Client: A loop proline sits amid the antibody's contacts on this target, a lipocalin-like domain-containing protein. What does the site around it want?

The target sequence: MKIKKLLPFIFGLIFTTISCSSDDVDLNPNYPSEFINTWLESYEESYGIYRPSDYKIFPESIYRQSYTFMINNECEYLVLSPVDAHYIEKGYWEYIEKDNVINIYNPDKELFKKLKVTSIAAELLQIE

The starting Fv: VH: EVQLQQSGTVLARPGASVKMSCEASGYTFAYPFFHWVKQRPGQGLEWIGAILLKNGETSYIQKFKGKAKLTAVTSTTSVYMELSSLTNEDSAVYYCTLDDDDRMLDYWGQGTLVTVSA VL: EIVLTQSPVTLSVTPGDSVSLSCRASRDIVIHLHWFQQTSHESPRLLIKYASVRESGIPSRFSGSGSGTDFTLSINSVETEDFGMYFCQQGFSLPITFGGGTKLEIK

Structure prediction before any mutation:
Amino acid sequence: MKIKKLLPFIFGLIFTTISCSSDDVDLNPNYPSEFINTWLESYEESYGIYRPSDYKIFPESIYRQSYTFMINNECEYLVLSPVDAHYIEKGYWEYIEKDNVINIYNPDKELFKKLKVTSIAAELLQIE
Amino acid sequence: EVQLQQSGTVLARPGASVKMSCEASGYTFAYPFFHWVKQRPGQGLEWIGAILLKNGETSYIQKFKGKAKLTAVTSTTSVYMELSSLTNEDSAVYYCTLDDDDRMLDYWGQGTLVTVSA
Amino acid sequence: EIVLTQSPVTLSVTPGDSVSLSCRASRDIVIHLHWFQQTSHESPRLLIKYASVRESGIPSRFSGSGSGTDFTLSINSVETEDFGMYFCQQGFSLPITFGGGTKLEIK
Repeated sequence: MKIKKLLPFIFGLIFTTISCSSDDVDLNPNYPSEFINTWLESYEESYGIYRPSDYKIFPESIYRQSYTFMINNECEYLVLSPVDAHYIEKGYWEYIEKDNVINIYNPDKELFKKLKVTSIAAELLQIE
Repeated sequence: EVQLQQSGTVLARPGASVKMSCEASGYTFAYPFFHWVKQRPGQGLEWIGAILLKNGETSYIQKFKGKAKLTAVTSTTSVYMELSSLTNEDSAVYYCTLDDDDRMLDYWGQGTLVTVSA
Repeated sequence: EIVLTQSPVTLSVTPGDSVSLSCRASRDIVIHLHWFQQTSHESPRLLIKYASVRESGIPSRFSGSGSGTDFTLSINSVETEDFGMYFCQQGFSLPITFGGGTKLEIK
């Protein structure tokens, strides 16, 4: 009598969850060209309004957010630190058209900000 | 859901030290900045200082330099505040709060009551 | 240091009344003023951010207005759960500071 213990191989299908925090994040390479700019927070106009850095002479402020979106999913942004001086950091970005969202990642590929885009034009980026 | 769980009530004598904790869960920010806020009974809110969990960098309002010490442990997503040389002026509720890189104190723990009495 | 001055210190009203709470900043902070509610036995809760933007889940009877140095929190038709303390907060410049608070109490 051949008893075939090959059924225990179903037990070997226990998925070894490879708990990867992957260092490689596949970023969406597609985005409207209008996003490629340096955007300064224009909070004097209204909450969530951003304008190109050459749109006007912005009043001096230590609290003015800045986003520079570049080709190849590269970006720069201001970190508004309560423990140190504010500083510019280089990271990565992608646009998720389905959700109208910009994801911004730090140099370690950790999510820094998720920006819900309500409008994009040559001289306007509006965030919710 | 972001949650901040603080350690329990402390009864202390003048001159002692106390260390309280705040454990965070449910956030997805790369740079969560933790803050501590003091509230004496029936009084307003007073900012003590802030700490970045990732690297332990701190800032304090001048009044609390030397009085409060903030530390962080990344493996448990926890921050701590130690108050030294306690007096009855240190009797208060101490809140742990979290901001998402905007200096707006979005999320608050339940508070830790410290009572200093002879 | 930016000083936030709240007035009145106490506001006594009957449920159904509409009220306004004031916060005045010692310097121009543009729109960077946030409002918190603290009811008895609870930690503060964010109501209004950036002077006028209602936080998710906050009832529409709460609204904020102002810019620069003068800010107002309005409660249209106060409900019984609204009684408690209200604080304004700025983080425009360190150190982070709060107003002294306004107590909303039943008349």

Consultant: That proline is target Pro82. I label antibody residues heavy or light, and all others are the target's. Numbering runs sequentially along each chain, not by an antibody scheme. Every structure, gain, loss and tie here is computed rather than measured.

Client: Trial 1 makes heavy D101N and R103L. The aspartate touches Val79, Leu80 and Phe112 and hydrogen-bonds to Leu80's backbone; the arginine bonds to His86 and Ser81's backbone. What happens?

Consultant: The modelled interaction gets much stronger, and this becomes the running best. Heavy Asn101 bonds to the backbones of both Leu78 and Leu80, while heavy Leu103 rests against Tyr63, Leu80 and Pro82. Uncharged side chains probably suit this largely nonpolar patch, though neither change can take sole credit.

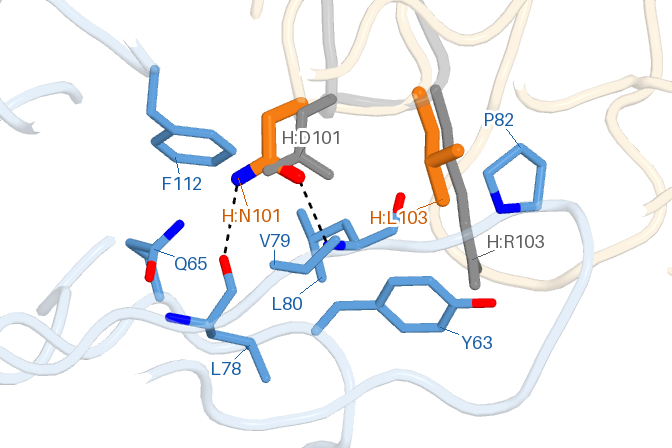
Heavy D101N and R103L, with old side chains gray, new ones orange, and target residues including Tyr63, Leu78, Leu80 and Pro82 blue. The close-ups each come from a single predicted structure, whose polar contacts are dashed; the discussion ignores those that don't recur across predictions.

Client: Trial 2 pairs heavy S59T with light Y50R. The serine bonds to Pro82's backbone, and the tyrosine lies against Tyr47.

Consultant: It is a far poorer predicted binder than the running best. Heavy Thr59 touches Val83 but lacks the backbone bond. Light Arg50 keeps Tyr47 and forms a salt bridge with Glu41. Apparently that cannot make up for losing the bond, the aromatic ring or both.

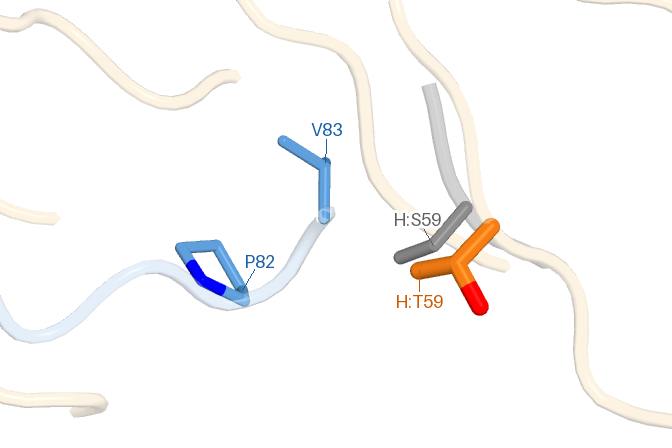
Heavy S59T beside target Pro82 and Val83.

Client: Trial 3 tries heavy Y31I and light G91D. The tyrosine bonds to Glu89 and touches Asn106 and Phe112; the glycine grazes Tyr63.

Consultant: Predicted binding is essentially unchanged, so neither is kept. Heavy Ile31 has no lasting target contact, and light Asp91 still only grazes Tyr63. The tyrosine's contacts seem dispensable.

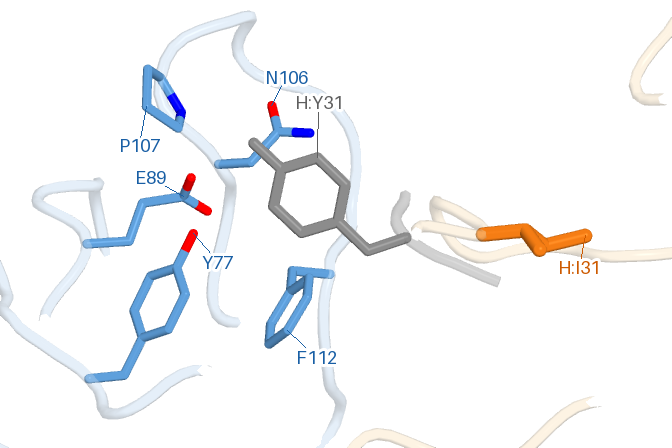
Heavy Y31I with target Glu89, Asn106 and Phe112.

Client: What about trial 4, heavy L103T with light K49W? The leucine meets Tyr63, Leu80 and Pro82, while the framework lysine hardly reaches Tyr47.

Consultant: The modelled interaction gets weaker. Light Trp49 settles against Tyr47, but heavy Thr103 only skims Tyr63 and Pro82, and heavy Asn101 loses its Leu78 bond. Threonine is probably too short and polar to cover the patch.

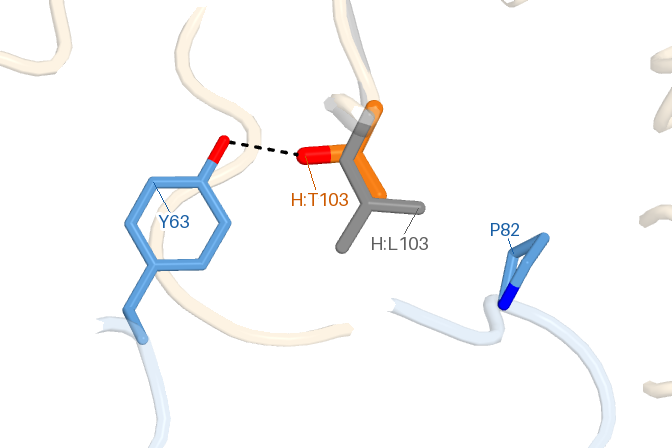
Heavy L103T near target Tyr63 and Pro82, with the old binder overlaid on the new pose.

Client: Trial 5 makes heavy Y31R and L103R, replacing the tyrosine on Glu89, Asn106 and Phe112 and the leucine on Tyr63, Leu80 and Pro82.

Consultant: That gives a poorer predicted binder. Heavy Arg31 forms a salt bridge with Glu89 and bonds to Tyr87. Heavy Arg103 recovers its original bonds but gives up the leucine's packing, which I suspect is worth more.

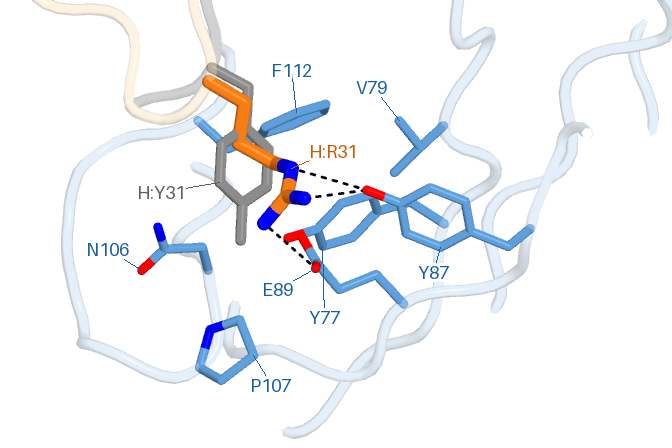
Heavy Y31R with target Tyr87, Glu89 and Phe112.

Client: Trial 6 combines light I31G and S93V. The isoleucine leans on Tyr43 and Tyr47; the serine just brushes Tyr63.

Consultant: The modelled interaction weakens sharply. Light Val93 packs against Tyr63, but light Gly31 holds neither of the isoleucine's partners. Uncovering those rings is the likely cost, and glycine may also loosen the loop.

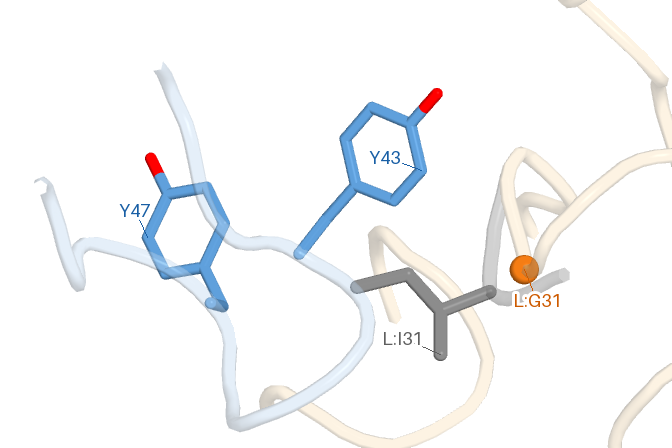
Light I31G beside target Tyr43 and Tyr47.

Client: Trial 7 brings heavy A30G and light L94Y. The alanine touches Asn106, Glu110 and Phe112 and bonds backbone to backbone with Leu111. The leucine touches Pro82, and its backbone bonds to Tyr63.

Consultant: This is a better predicted binder, so both changes join the running best. Both backbone bonds survive, and light Tyr94 spreads across Tyr63, Ser81 and Pro82. Heavy Thr28 now bonds to Leu111's backbone and heavy Phe29 meets Glu110, while heavy Tyr31 leaves Glu89 and Asn106. The gain could come from the broader ring, from glycine letting its loop resettle, or from both.

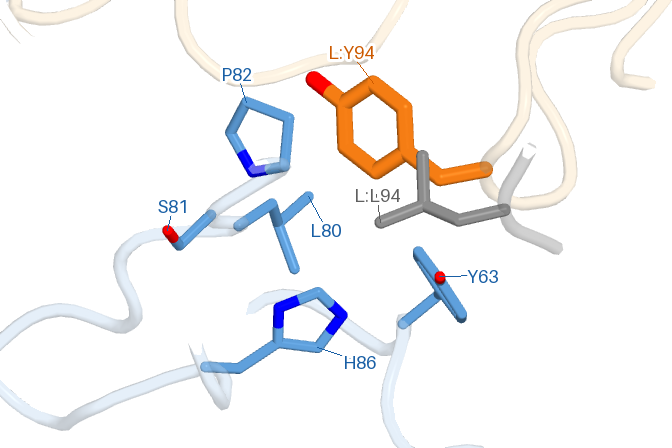
Light L94Y with target Tyr63, Ser81 and Pro82.

Client: Trial 8 makes heavy G30P and L52I. The glycine has that Leu111 bond, and the leucine scarcely meets Val83.

Consultant: A weaker modelled interaction results. Heavy Ile52 contacts Val83, and heavy Pro30 contacts Glu110, Leu111 and Phe112, but the loop's bonds to Leu111 disappear. Proline's rigid backbone and missing amide hydrogen could explain that.

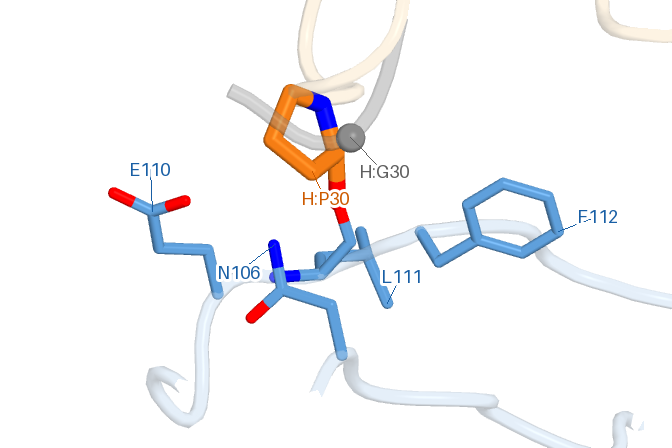
Heavy G30P near target Glu110, Leu111 and Phe112.

Client: Trial 9 pairs heavy T58F with N101K. The threonine grazes Val83; the asparagine touches Phe112 and bonds to the Leu78 and Leu80 backbones.

Consultant: It is a much poorer predicted binder. No reliable arrangement of the complex emerges, so contacts cannot explain it. My guess is that a long, charged lysine cannot replace an amide fitted against backbone.

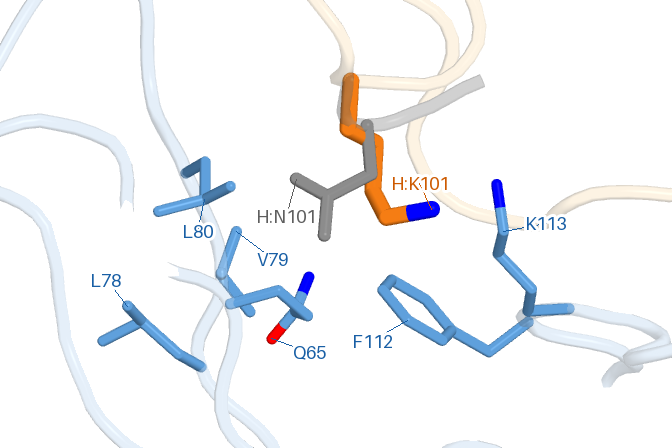
Heavy N101K with target Leu78, Leu80 and Phe112.

Client: And trial 10, heavy T58Y and S59V? The threonine grazes Val83, while the serine touches it and bonds to Pro82's backbone.

Consultant: The modelled interaction gets weaker. Heavy Tyr58 stays peripheral, and heavy Val59 lies against Pro82 and Val83 without the bond. Both replacements of this serine lose that bond in poorer designs, suggesting its small hydroxyl side chain matters.

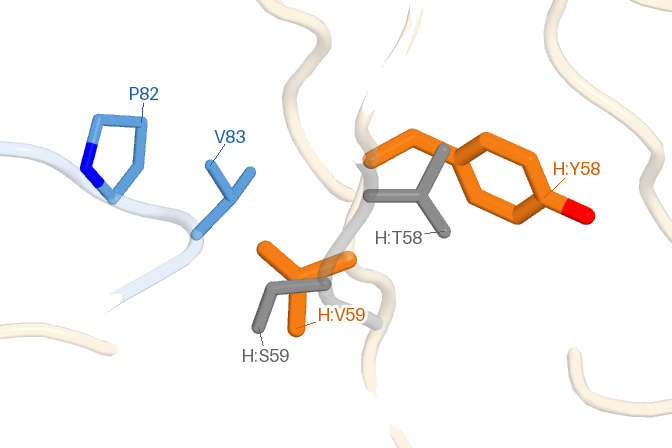
Heavy S59V and T58Y beside target Pro82 and Val83.

Client: Trial 11 tries heavy L52Y and light H32R. The leucine skims Val83, and the histidine rests on Tyr43.

Consultant: Together they make a poorer predicted binder. Heavy Tyr52 hardly engages, while light Arg32 keeps Tyr43, bonds to Tyr63's backbone and forms a salt bridge with Glu41. These contacts don't explain the decline.

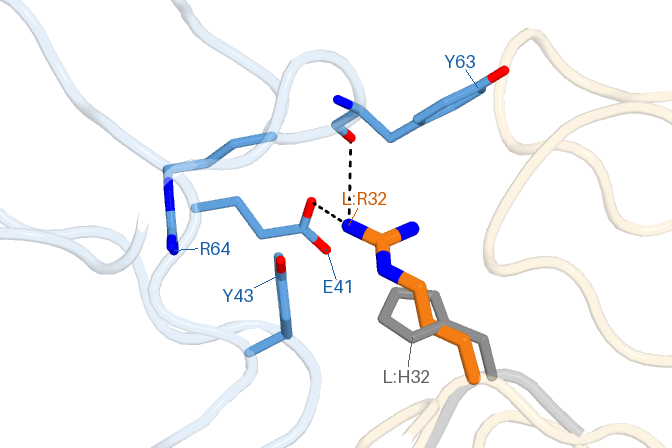
Light H32R with target Glu41, Tyr43 and Tyr63.

Client: Trial 12 makes heavy P32I and T58A. The proline sits against Phe112; the threonine is at the fringe of Val83.

Consultant: The modelled interaction holds about level, and the running best stays. Heavy Ile32 finds no stable contact, heavy Ala58 remains marginal, and heavy Thr28 loses its Leu111 bond. That bond and the proline's packing both look expendable.

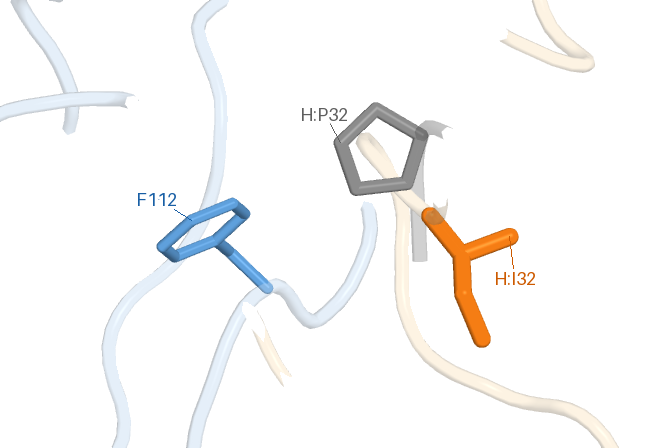
Heavy P32I near target Phe112.

Client: Trial 13 combines heavy G30V with light Y50L. The glycine bonds to Leu111's backbone, and the tyrosine contacts Tyr47.

Consultant: The modelled interaction gets much weaker. Heavy Val30 touches Glu110, but its loop loses the Leu111 bonds, as with proline. Light Leu50 still meets Tyr47. Branching may disturb the heavy loop, and leucine may be a poor substitute for a ring.

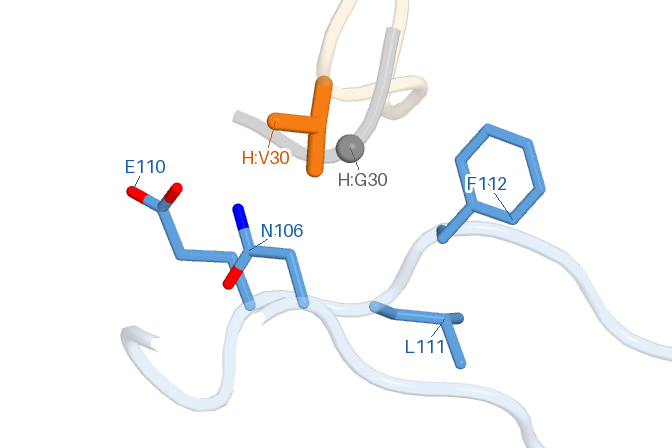
Heavy G30V with target Glu110, Leu111 and Phe112.

Client: Trial 14 makes heavy F33I and L103Y. The phenylalanine covers Val79, Ser81, Pro82 and Val83; the leucine touches Tyr63 and Leu80.

Consultant: This is a far poorer predicted binder, and the pose shifts. Heavy Tyr103 keeps the leucine's partners and bonds to Asp84, His86 and Ser81's backbone. However, heavy Ile33 only brushes the target, and heavy Ala50 leaves Pro82. Losing the phenylalanine ring, adding bulk nearby or both probably unseats the proline loop.

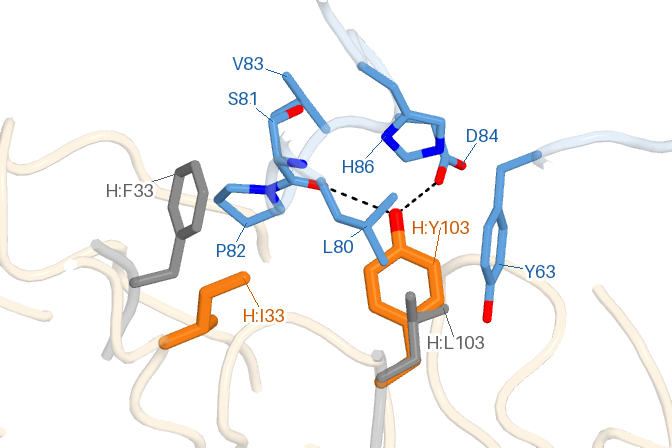
Heavy L103Y and F33I around target Tyr63, Leu80, Pro82 and His86.

Client: Which design comes out best?

Consultant: The one from trial 7, carrying heavy A30G, D101N and R103L with light L94Y. It is a far better predicted binder than the start, with a confidently modelled interface.

Its sequence: VH: EVQLQQSGTVLARPGASVKMSCEASGYTFGYPFFHWVKQRPGQGLEWIGAILLKNGETSYIQKFKGKAKLTAVTSTTSVYMELSSLTNEDSAVYYCTLDDNDLMLDYWGQGTLVTVSA VL: EIVLTQSPVTLSVTPGDSVSLSCRASRDIVIHLHWFQQTSHESPRLLIKYASVRESGIPSRFSGSGSGTDFTLSINSVETEDFGMYFCQQGFSYPITFGGGTKLEIK

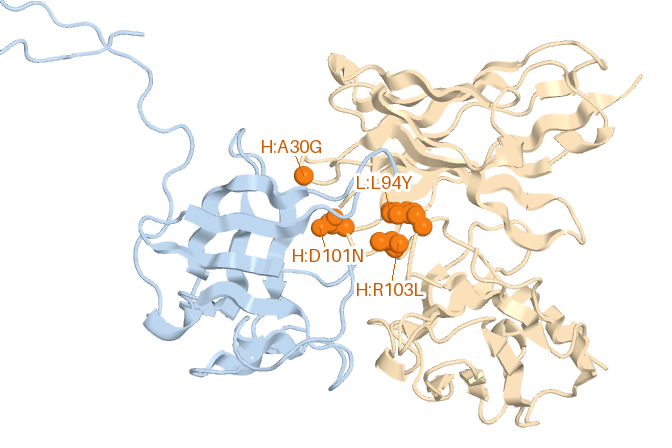
The whole final complex, with the target pale blue, the binder pale orange and side chains that differ from the start as orange spheres.

Client: So what does this target want from a binder?

Consultant: Changes come in pairs, so individual preferences are inferences. The predictions favor nonpolar and aromatic cover over Pro82, Leu80 and Tyr63, supplied by heavy Phe33, heavy Leu103 and light Tyr94. On the Tyr43 and Tyr47 patch, they favor hydrophobic light Ile31 and aromatic light Tyr50.

They also favor compact, neutral residues that bond to target backbone: heavy Asn101 at Leu78 and Leu80, heavy Ser59 at Pro82, and heavy Gly30 at Leu111. Heavy positions 31, 32 and 58 appear more tolerant.

They disfavor proline or valine at heavy 30, branching at heavy 59, charge at heavy 101, and polar or bulkier replacements for heavy Leu103. Avoid trading that packing or those backbone bonds for salt bridges: every design adding one to Glu41 or Glu89 is a poorer predicted binder.